Mutations in a nanobody modelled against a tail fiber assembly protein

The surface that the nanobody covered on this tail fiber assembly protein, from the Enterobacter cloacae complex, was formed by short strands and a neighboring helix. It offered aromatic and aliphatic side chains and exposed backbone, with acidic residues at its margins. All structures and binding outcomes came from prediction, and none was measured.

Target sequence: MSERIFFSAKTNGFYPYSLINDYENADTWPEDAVEISERWYSVLLDGLSNGKVICANQDGQPVLSEPPPPTVQELRAINEERKSQLLREIAEEIAPLQDAVELGISTKDEEDSLLEWRRYRVLVNRVDPENPVWPERP

Starting nanobody sequence: QVQLQESGGGLVQAGGSLRLSCAASAAISDLGLVGWYRQAPGKERAAAAAAFSGGSTYAADSVKGRFTISRDNAKNTVYLQMNSLKPEDTAVYYCAAASLTRLRLAYWGQGTQVTVSS

Co-folded model of the target and the binder:
């Protein structure tokens, strides 16, 4: 028999029965815990990978549902992270090109590429995380 | 926002072991779920193993008994110990996390390649 798994709608937590004594000694075992099958547990994990969310139904059981629309704050955070990631990637592309130019050993192709990546960096830095228009990569 | 950084991937012979690490920019005790998802060539990304804040863990049937997930709250790091590796374990492995309040995988690492040669 596999580990018995419990879910609490109040905490959004999944609890293994093997820890129940530890939780009860600390008076923290959730009173609303409901047992779920190992198969259902697996289904929930797969749904998360497809972008679904785990929510409690009216009986306190964990079910998959469509994600709510992101809040304005969440959208901004997602776009800020994308912007930050792009700027880091651009810096990695620029660094060796810039070294070649500064050392006076650049080729024409490297000089052209540096200008394209620098232009792209300017455009990415101007992206408004609340209303993003993402420029095309060079 | 939580940033996740994977490490520990590489090339290994069948039967070998690897330990993947996922360092988080925020306390992992504040995350409802941290897990490892993998995408093999031509396949959809699928859960390999996960750890929930309540202490429950998950391992896919294909890796049960071979992969073990663990948390180190002091180092804000989640580990995946992969033993008895097989060529079919070859994939990009992604660390992913959900907050305590929204059980949705909102934070993803960049991925680390694991290649198991026969």
């Amino acid at each position: 028999m596999s580990e018995r798994i419990f879910f609490s709608a109040k905490t959004n937590g999944f609890y293994p029965y093997s820890l129940i004594n530890d939780y009860e000694n600390a008076d923290t075992w959730p009173e609303d815990a409901v047992e779920i099958s190992e198969r259902w547990y697996s289904v929930l994990l797969d749904g998360l990978s497809n972008g679904k969310v785990i929510c409690a139904n009216q009986d306190g059981q964990p079910v998959l549902s469509e994600p709510p629309p992101p809040t304005v704050q969440e959208l901004r955070a997602i776009n800020e992270e994308r912007k930050s990631q792009l700027l880091r990637e651009i810096a990695e592309e620029i660094a060796p090109l810039q070294d070649a130019v500064e050392l006076g050993i650049s080729t024409k192709d490297e000089e052209d590429s540096l200008l394209e990546w620098r232009r792209y960096r300017v455009l990415v830095n101007r992206v408004d995380p609340e209303n993003p228009v993402w420029p095309e990569r060079p | 926002q939580v940033q996740l950084q994977e490490s520990g991937g590489g090339l290994v012979q069948a039967g070998g072991s690897l330990r993947l690490s996922c360092a988080a920019s925020a306390a992992i005790s504040d995350l409802g779920l941290v897990g490892w998802y993998r995408q093999a060539p031509g396949k959809e990304r699928a859960a390999a193993a996960a750890a929930f804040s309540g202490g429950s863990t998950y391992a896919a049937d294909s890796v049960k008994g071979r992969f073990t997930i663990s948390r180190d709250n002091a180092k804000n790091t989640v580990y995946l110990q992969m033993n008895s590796l097989k060529p079919e374990d070859t994939a990009v492995y992604y660390c992913a996390a959900a907050s305590l309040t929204r059980l949705r995988l909102a934070y993803w690492g960049q991925g680390t390649q694991v290649t198991v040669s026969s």

Residues are numbered sequentially along each chain, without an antibody numbering scheme. All mutations were in the nanobody, and each candidate was built on and compared with the best design so far, called the working design.

The first candidate combined L100A and L103Q in CDR3. L100 had only grazed target T11 and N12, while L103 lay against target N12 and I54 and shared a backbone hydrogen bond with I54. Predicted binding weakened relative to the starting design. No reliable binding mode emerged. A polar glutamine may have suited the nonpolar I54 poorly, but the two mutations could not be separated.

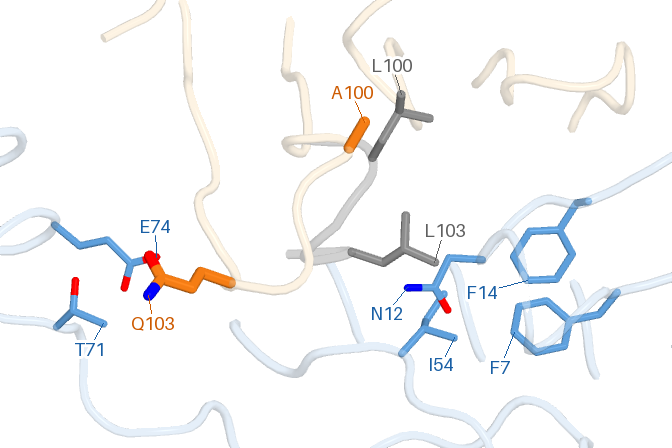
L103Q and L100A laid onto the earlier pose near target N12, F14 and I54, with old side chains gray, new ones orange and target residues blue. Here and below, any dashes link polar atoms that lie close in one sampled model; only those that persist from model to model count as bonds in the text.

The next candidate, L103M, replaced the same leucine beside target N12 and I54. Taken on its own, it appeared to disfavor predicted binding. The complex was not modelled with confidence. Since methionine is also hydrophobic, leucine's branched shape probably mattered.

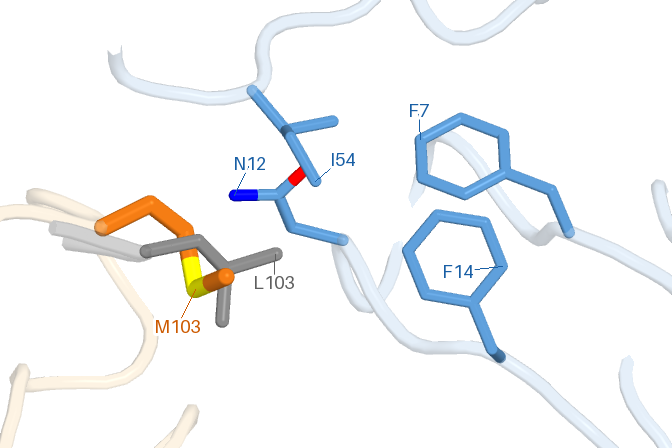
L103M near target F7, N12, F14 and I54.

S56L and Y58I altered CDR2. S56 had contacted target F14 and Y15 and hydrogen-bonded to Y41 and the F14 backbone, while Y58 rested on Y41, S42 and L45 of the target helix. The pair made for a worse predicted binder. Its placement was uncertain, and either crowding at 56 or loss of the ring at 58 could have been responsible.

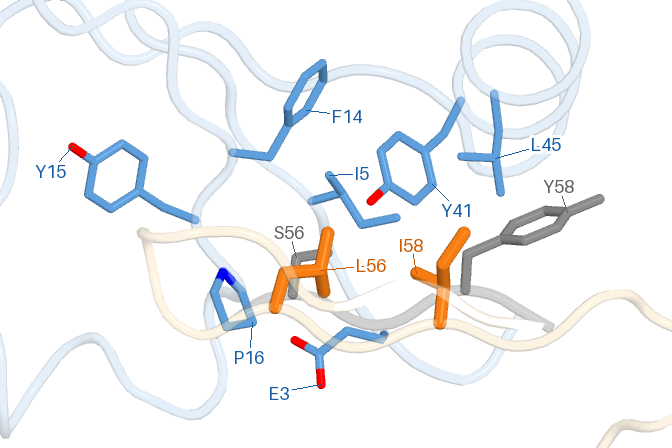
S56L and Y58I near target F14, Y15, Y41 and L45.

S56A and L100F changed the serine bonded to target F14 and Y41 and the leucine at the fringe of target T11 and N12. Predicted binding improved greatly, and this became the working design. A56 nestled against target I5, F14 and Y15 without the serine's hydrogen bonds, and nanobody L103 gained contact with target F14. F100 made no consistent contact. A methyl group plausibly suited this nonpolar patch, although the candidate did not isolate either mutation.

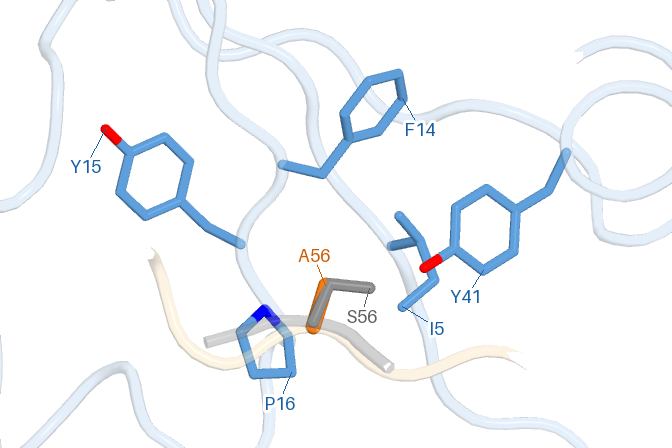
S56A near target I5, F14, Y15 and Y41.

G54D in CDR2 was paired with R102K in CDR3. The G54 backbone had hydrogen-bonded to target Y23, and R102 lay along target P68 and formed a salt bridge with E74. Together they appeared to disfavor predicted binding strongly. No dependable pose was found. Aspartate may have disturbed the loop, or the shorter lysine may have reached E74 less well.

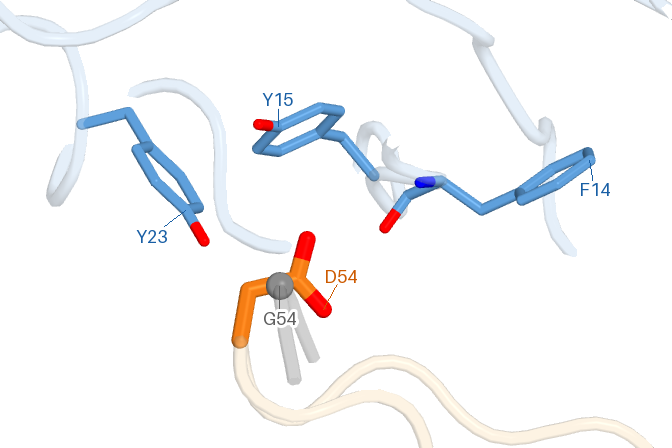
G54D laid onto the earlier pose near target F14, Y15 and Y23.

G54Y and Y58I replaced the glycine bonded to target Y23 and the tyrosine on the target helix, which by now also hydrogen-bonded to S42. The result was a much worse predicted binder. The nanobody could not be placed reliably, perhaps because one mutation added bulk to a close approach while the other removed a broad contact.

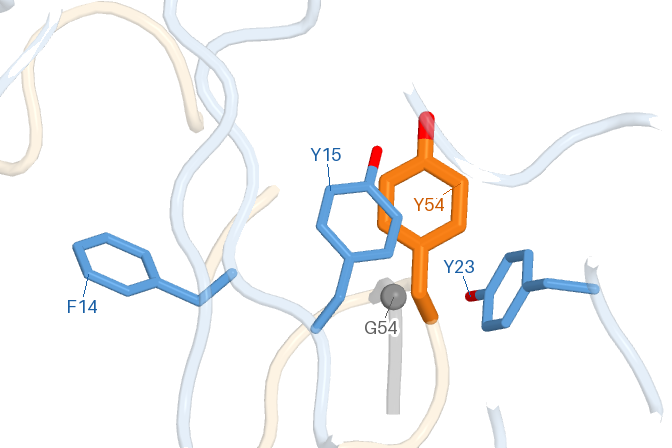
G54Y laid onto the earlier pose near target F14, Y15 and Y23.

F52W enlarged the CDR2 ring that sat against target F14, Y41 and L45. Predicted binding was essentially unchanged, and the working design kept F52. Tryptophan retained those contacts, reached target I54 and hydrogen-bonded to Y41, while nanobody L103 lost contact with target F14. The site seemed to accept a larger aromatic without rewarding it.

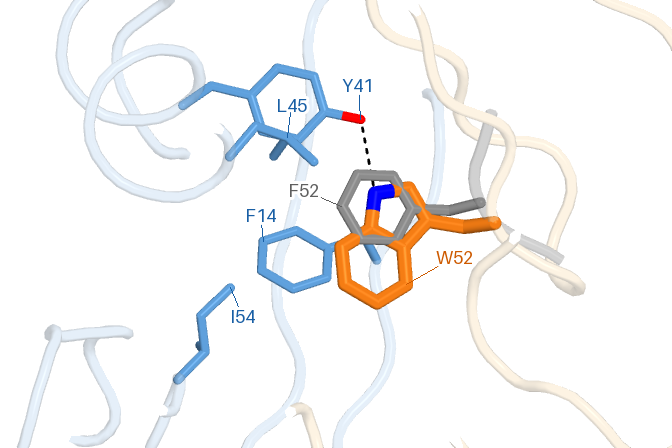
F52W near target F14, Y41, L45 and I54.

G54P and L103F changed the glycine bonded to target Y23 and the leucine lying among target N12, F14 and I54. The combination appeared to disfavor predicted binding heavily. It yielded no trustworthy complex. Proline restricts the backbone and lacks an amide hydrogen, and phenylalanine is bulkier than leucine, so either could have spoiled the fit.

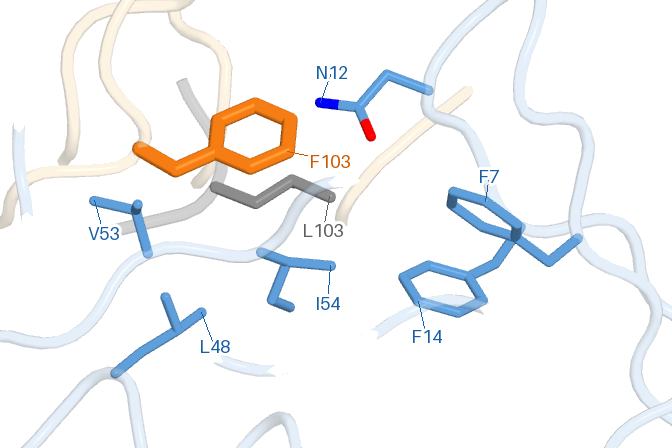
L103F near target N12, F14, L48 and I54.

R104I replaced a CDR3 arginine that leaned on target V53. It made for a far worse predicted binder. The binding mode was unresolved. Although isoleucine might seem a natural partner for valine, arginine's long, flexible chain and water-friendly tip may have suited this position better.

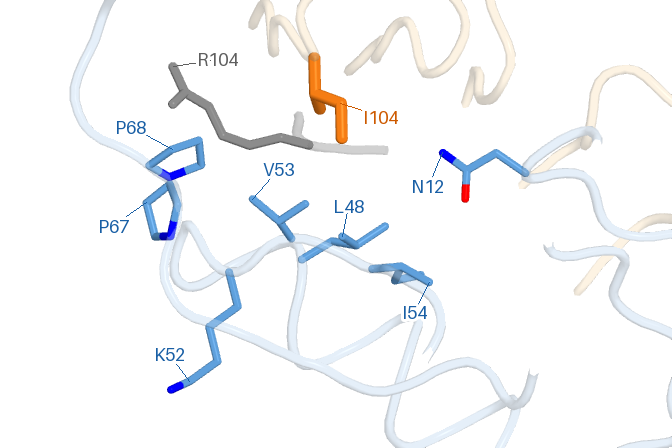
R104I laid onto the earlier pose near target K52, V53 and I54.

F52L and L105Y altered the ring against target F14, Y41 and L45 and the CDR3 leucine against target L48. Predicted binding weakened sharply. The nanobody shifted: L52 kept the same neighbors, but Y105 lay against target P70 and I78. CDR2 gained backbone hydrogen bonds to target F14, while framework residues Y37, R45 and A47 lost contacts with target L45 and S49. The new bonds apparently did not compensate for that loosened grip on the helix.

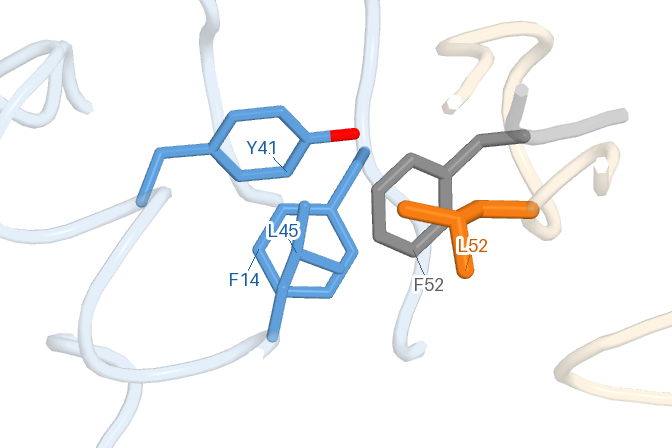
F52L near target F14, Y41 and L45.

Y58R and R102L replaced the tyrosine on target Y41, S42 and L45 and the arginine spanning target P68 and E74. Jointly they appeared to disfavor predicted binding by a wide margin. R58 kept the helix contacts and formed a salt bridge with target E38, while L102 touched target V53 and P68 but could not pair with E74. Again CDR2 gained backbone bonds to target F14 as the same framework contacts disappeared, suggesting a similarly poor exchange.

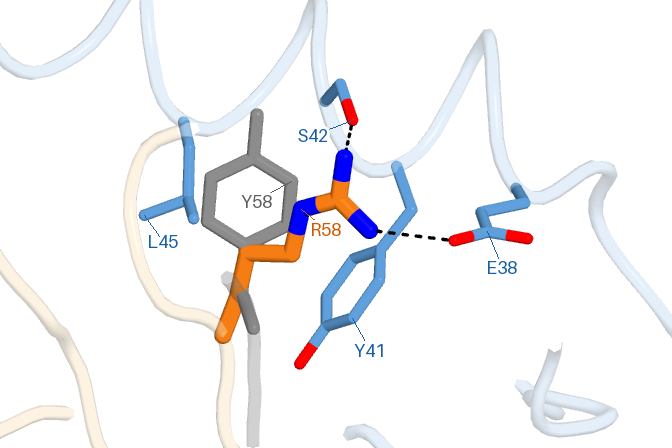
Y58R near target E38, Y41, S42 and L45.

R104W returned to the arginine beside target V53. It produced a much worse predicted binder. No convincing pose remained. With isoleucine and tryptophan both disfavored, hydrophobicity seemed no substitute for arginine's flexibility or charge.

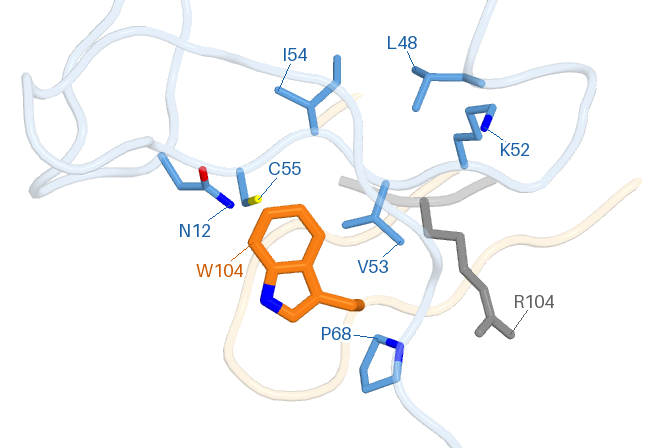
R104W laid onto the earlier pose near target K52, V53, I54 and P68.

L33R in CDR1 accompanied T57V in CDR2. L33 had brushed target L45 and L48, and the T57 backbone hydrogen-bonded to target Y41. Predicted binding fell far below that of the working design. The complex was poorly defined. A charge beside two leucines was a plausible cause, but valine's part could not be excluded.

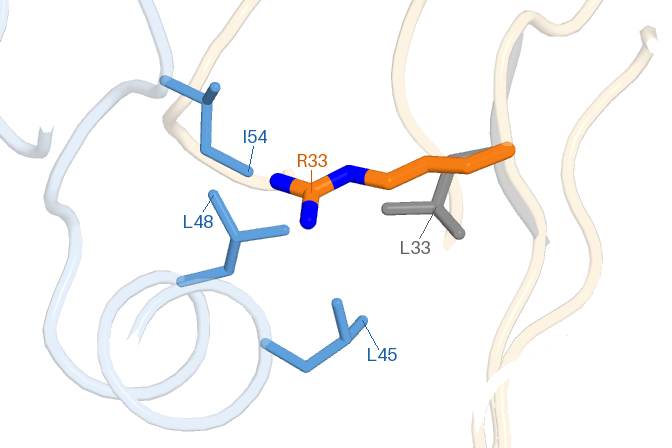
L33R laid onto the earlier pose near target L45, L48 and I54.

A56S restored serine where alanine touched target I5, F14 and Y15, leaving nanobody F100 in place. Taken alone, it appeared to disfavor predicted binding strongly. The pose became uncertain. This reversal showed that F100 could not sustain the earlier gain without A56, probably because a hydroxyl is costly to bury in that nonpolar patch.

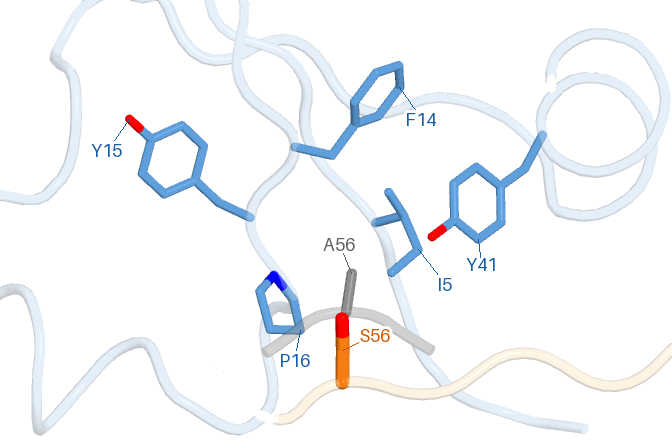
A56S near target I5, F14, Y15 and Y41.

G32A added a methyl group to a CDR1 position with no consistent target contact. It made for a better predicted binder and was carried into the working design. A32 also stayed clear of the target, but the nanobody's F100 backbone gained a hydrogen bond to target N12, while L103 lost contact with target F14. Alanine may have steadied the loops, although the contacts did not establish this.

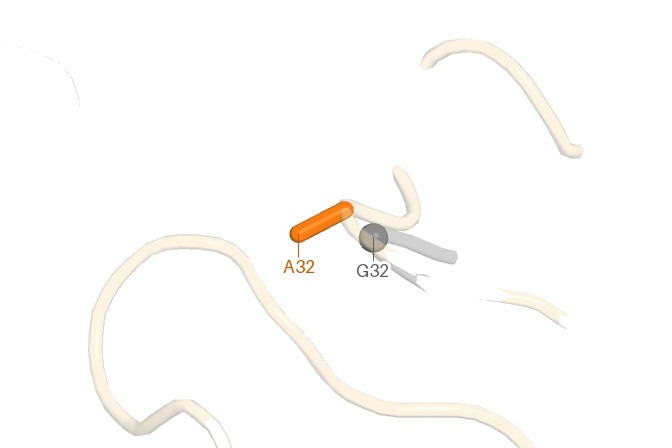
G32A, with no target residue close enough to be drawn.

L103S shortened the leucine against target N12 and I54. Predicted binding weakened greatly. No stable placement was identified. Serine probably left the hydrophobic surface of I54 uncovered.

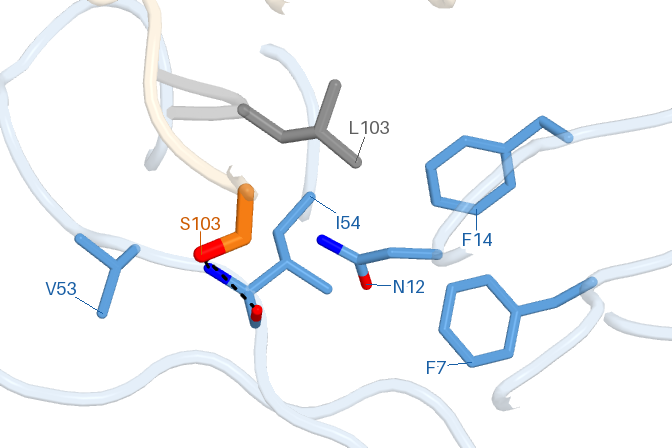
L103S near target N12, F14, V53 and I54.

Y58H put a smaller ring in place of the tyrosine that covered target Y41, S42 and L45 and hydrogen-bonded to S42. By itself, it appeared to disfavor predicted binding strongly. Histidine kept the same neighbors but lost that bond, and framework Y37 lost its bond to the target L45 backbone. Tyrosine's size and hydroxyl may both have helped seat the nanobody on the helix.

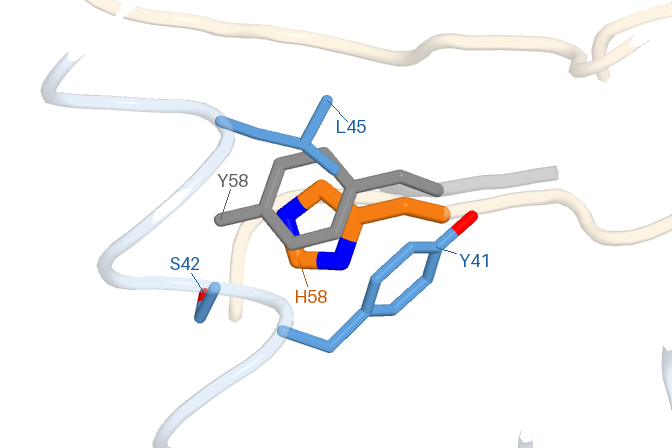
Y58H near target Y41, S42 and L45.

L103W enlarged the leucine beside target N12 and I54. It made for a far worse predicted binder. Tryptophan kept the backbone bond to target I54, added contacts with F14 and L48 and hydrogen-bonded to the N12 backbone, while nanobody A56 reached target P16. These richer contacts did not explain the loss, but all substitutions at 103 were consistent with a preference for leucine's size and shape.

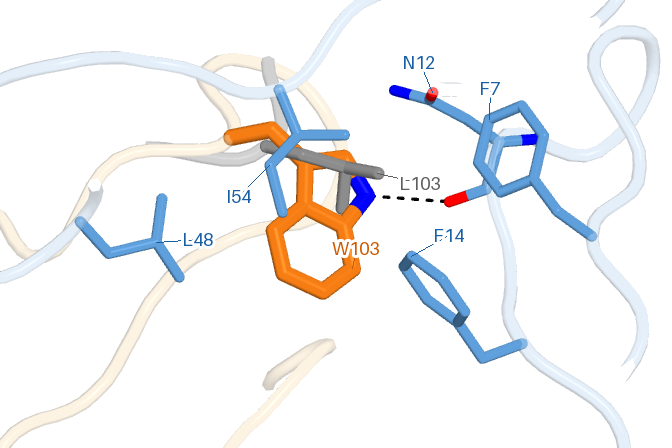
L103W near target N12, F14, L48 and I54.

The best design overall carried G32A, S56A and L100F. It had a confidently modelled interface and was predicted to bind far better than the start.

Final nanobody sequence: QVQLQESGGGLVQAGGSLRLSCAASAAISDLALVGWYRQAPGKERAAAAAAFSGGATYAADSVKGRFTISRDNAKNTVYLQMNSLKPEDTAVYYCAAASFTRLRLAYWGQGTQVTVSS

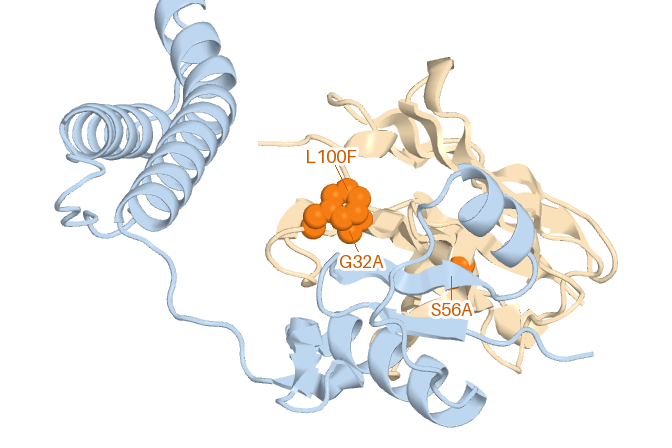
The final complex, with the target pale blue, the nanobody pale orange and side chains that differ from the start as orange spheres.

For this target, the predictions favored a small nonpolar alanine at nanobody position 56 against target F14 and Y15, phenylalanine or tryptophan at 52, and tyrosine at 58 on the target helix. In CDR3 they favored leucine at 103 beside target I54 and arginine at 104 beside target V53. Alanine at 32 helped without touching the target, whereas the contribution of F100 remained unresolved. Support for keeping nanobody L33, G54, T57, R102 and L105 was weaker, since they were changed only in paired mutations. The predictions argued against serine at 56, resizing L103, placing hydrophobic residues at 104, and gaining new contacts at the expense of the framework's hold on the target helix.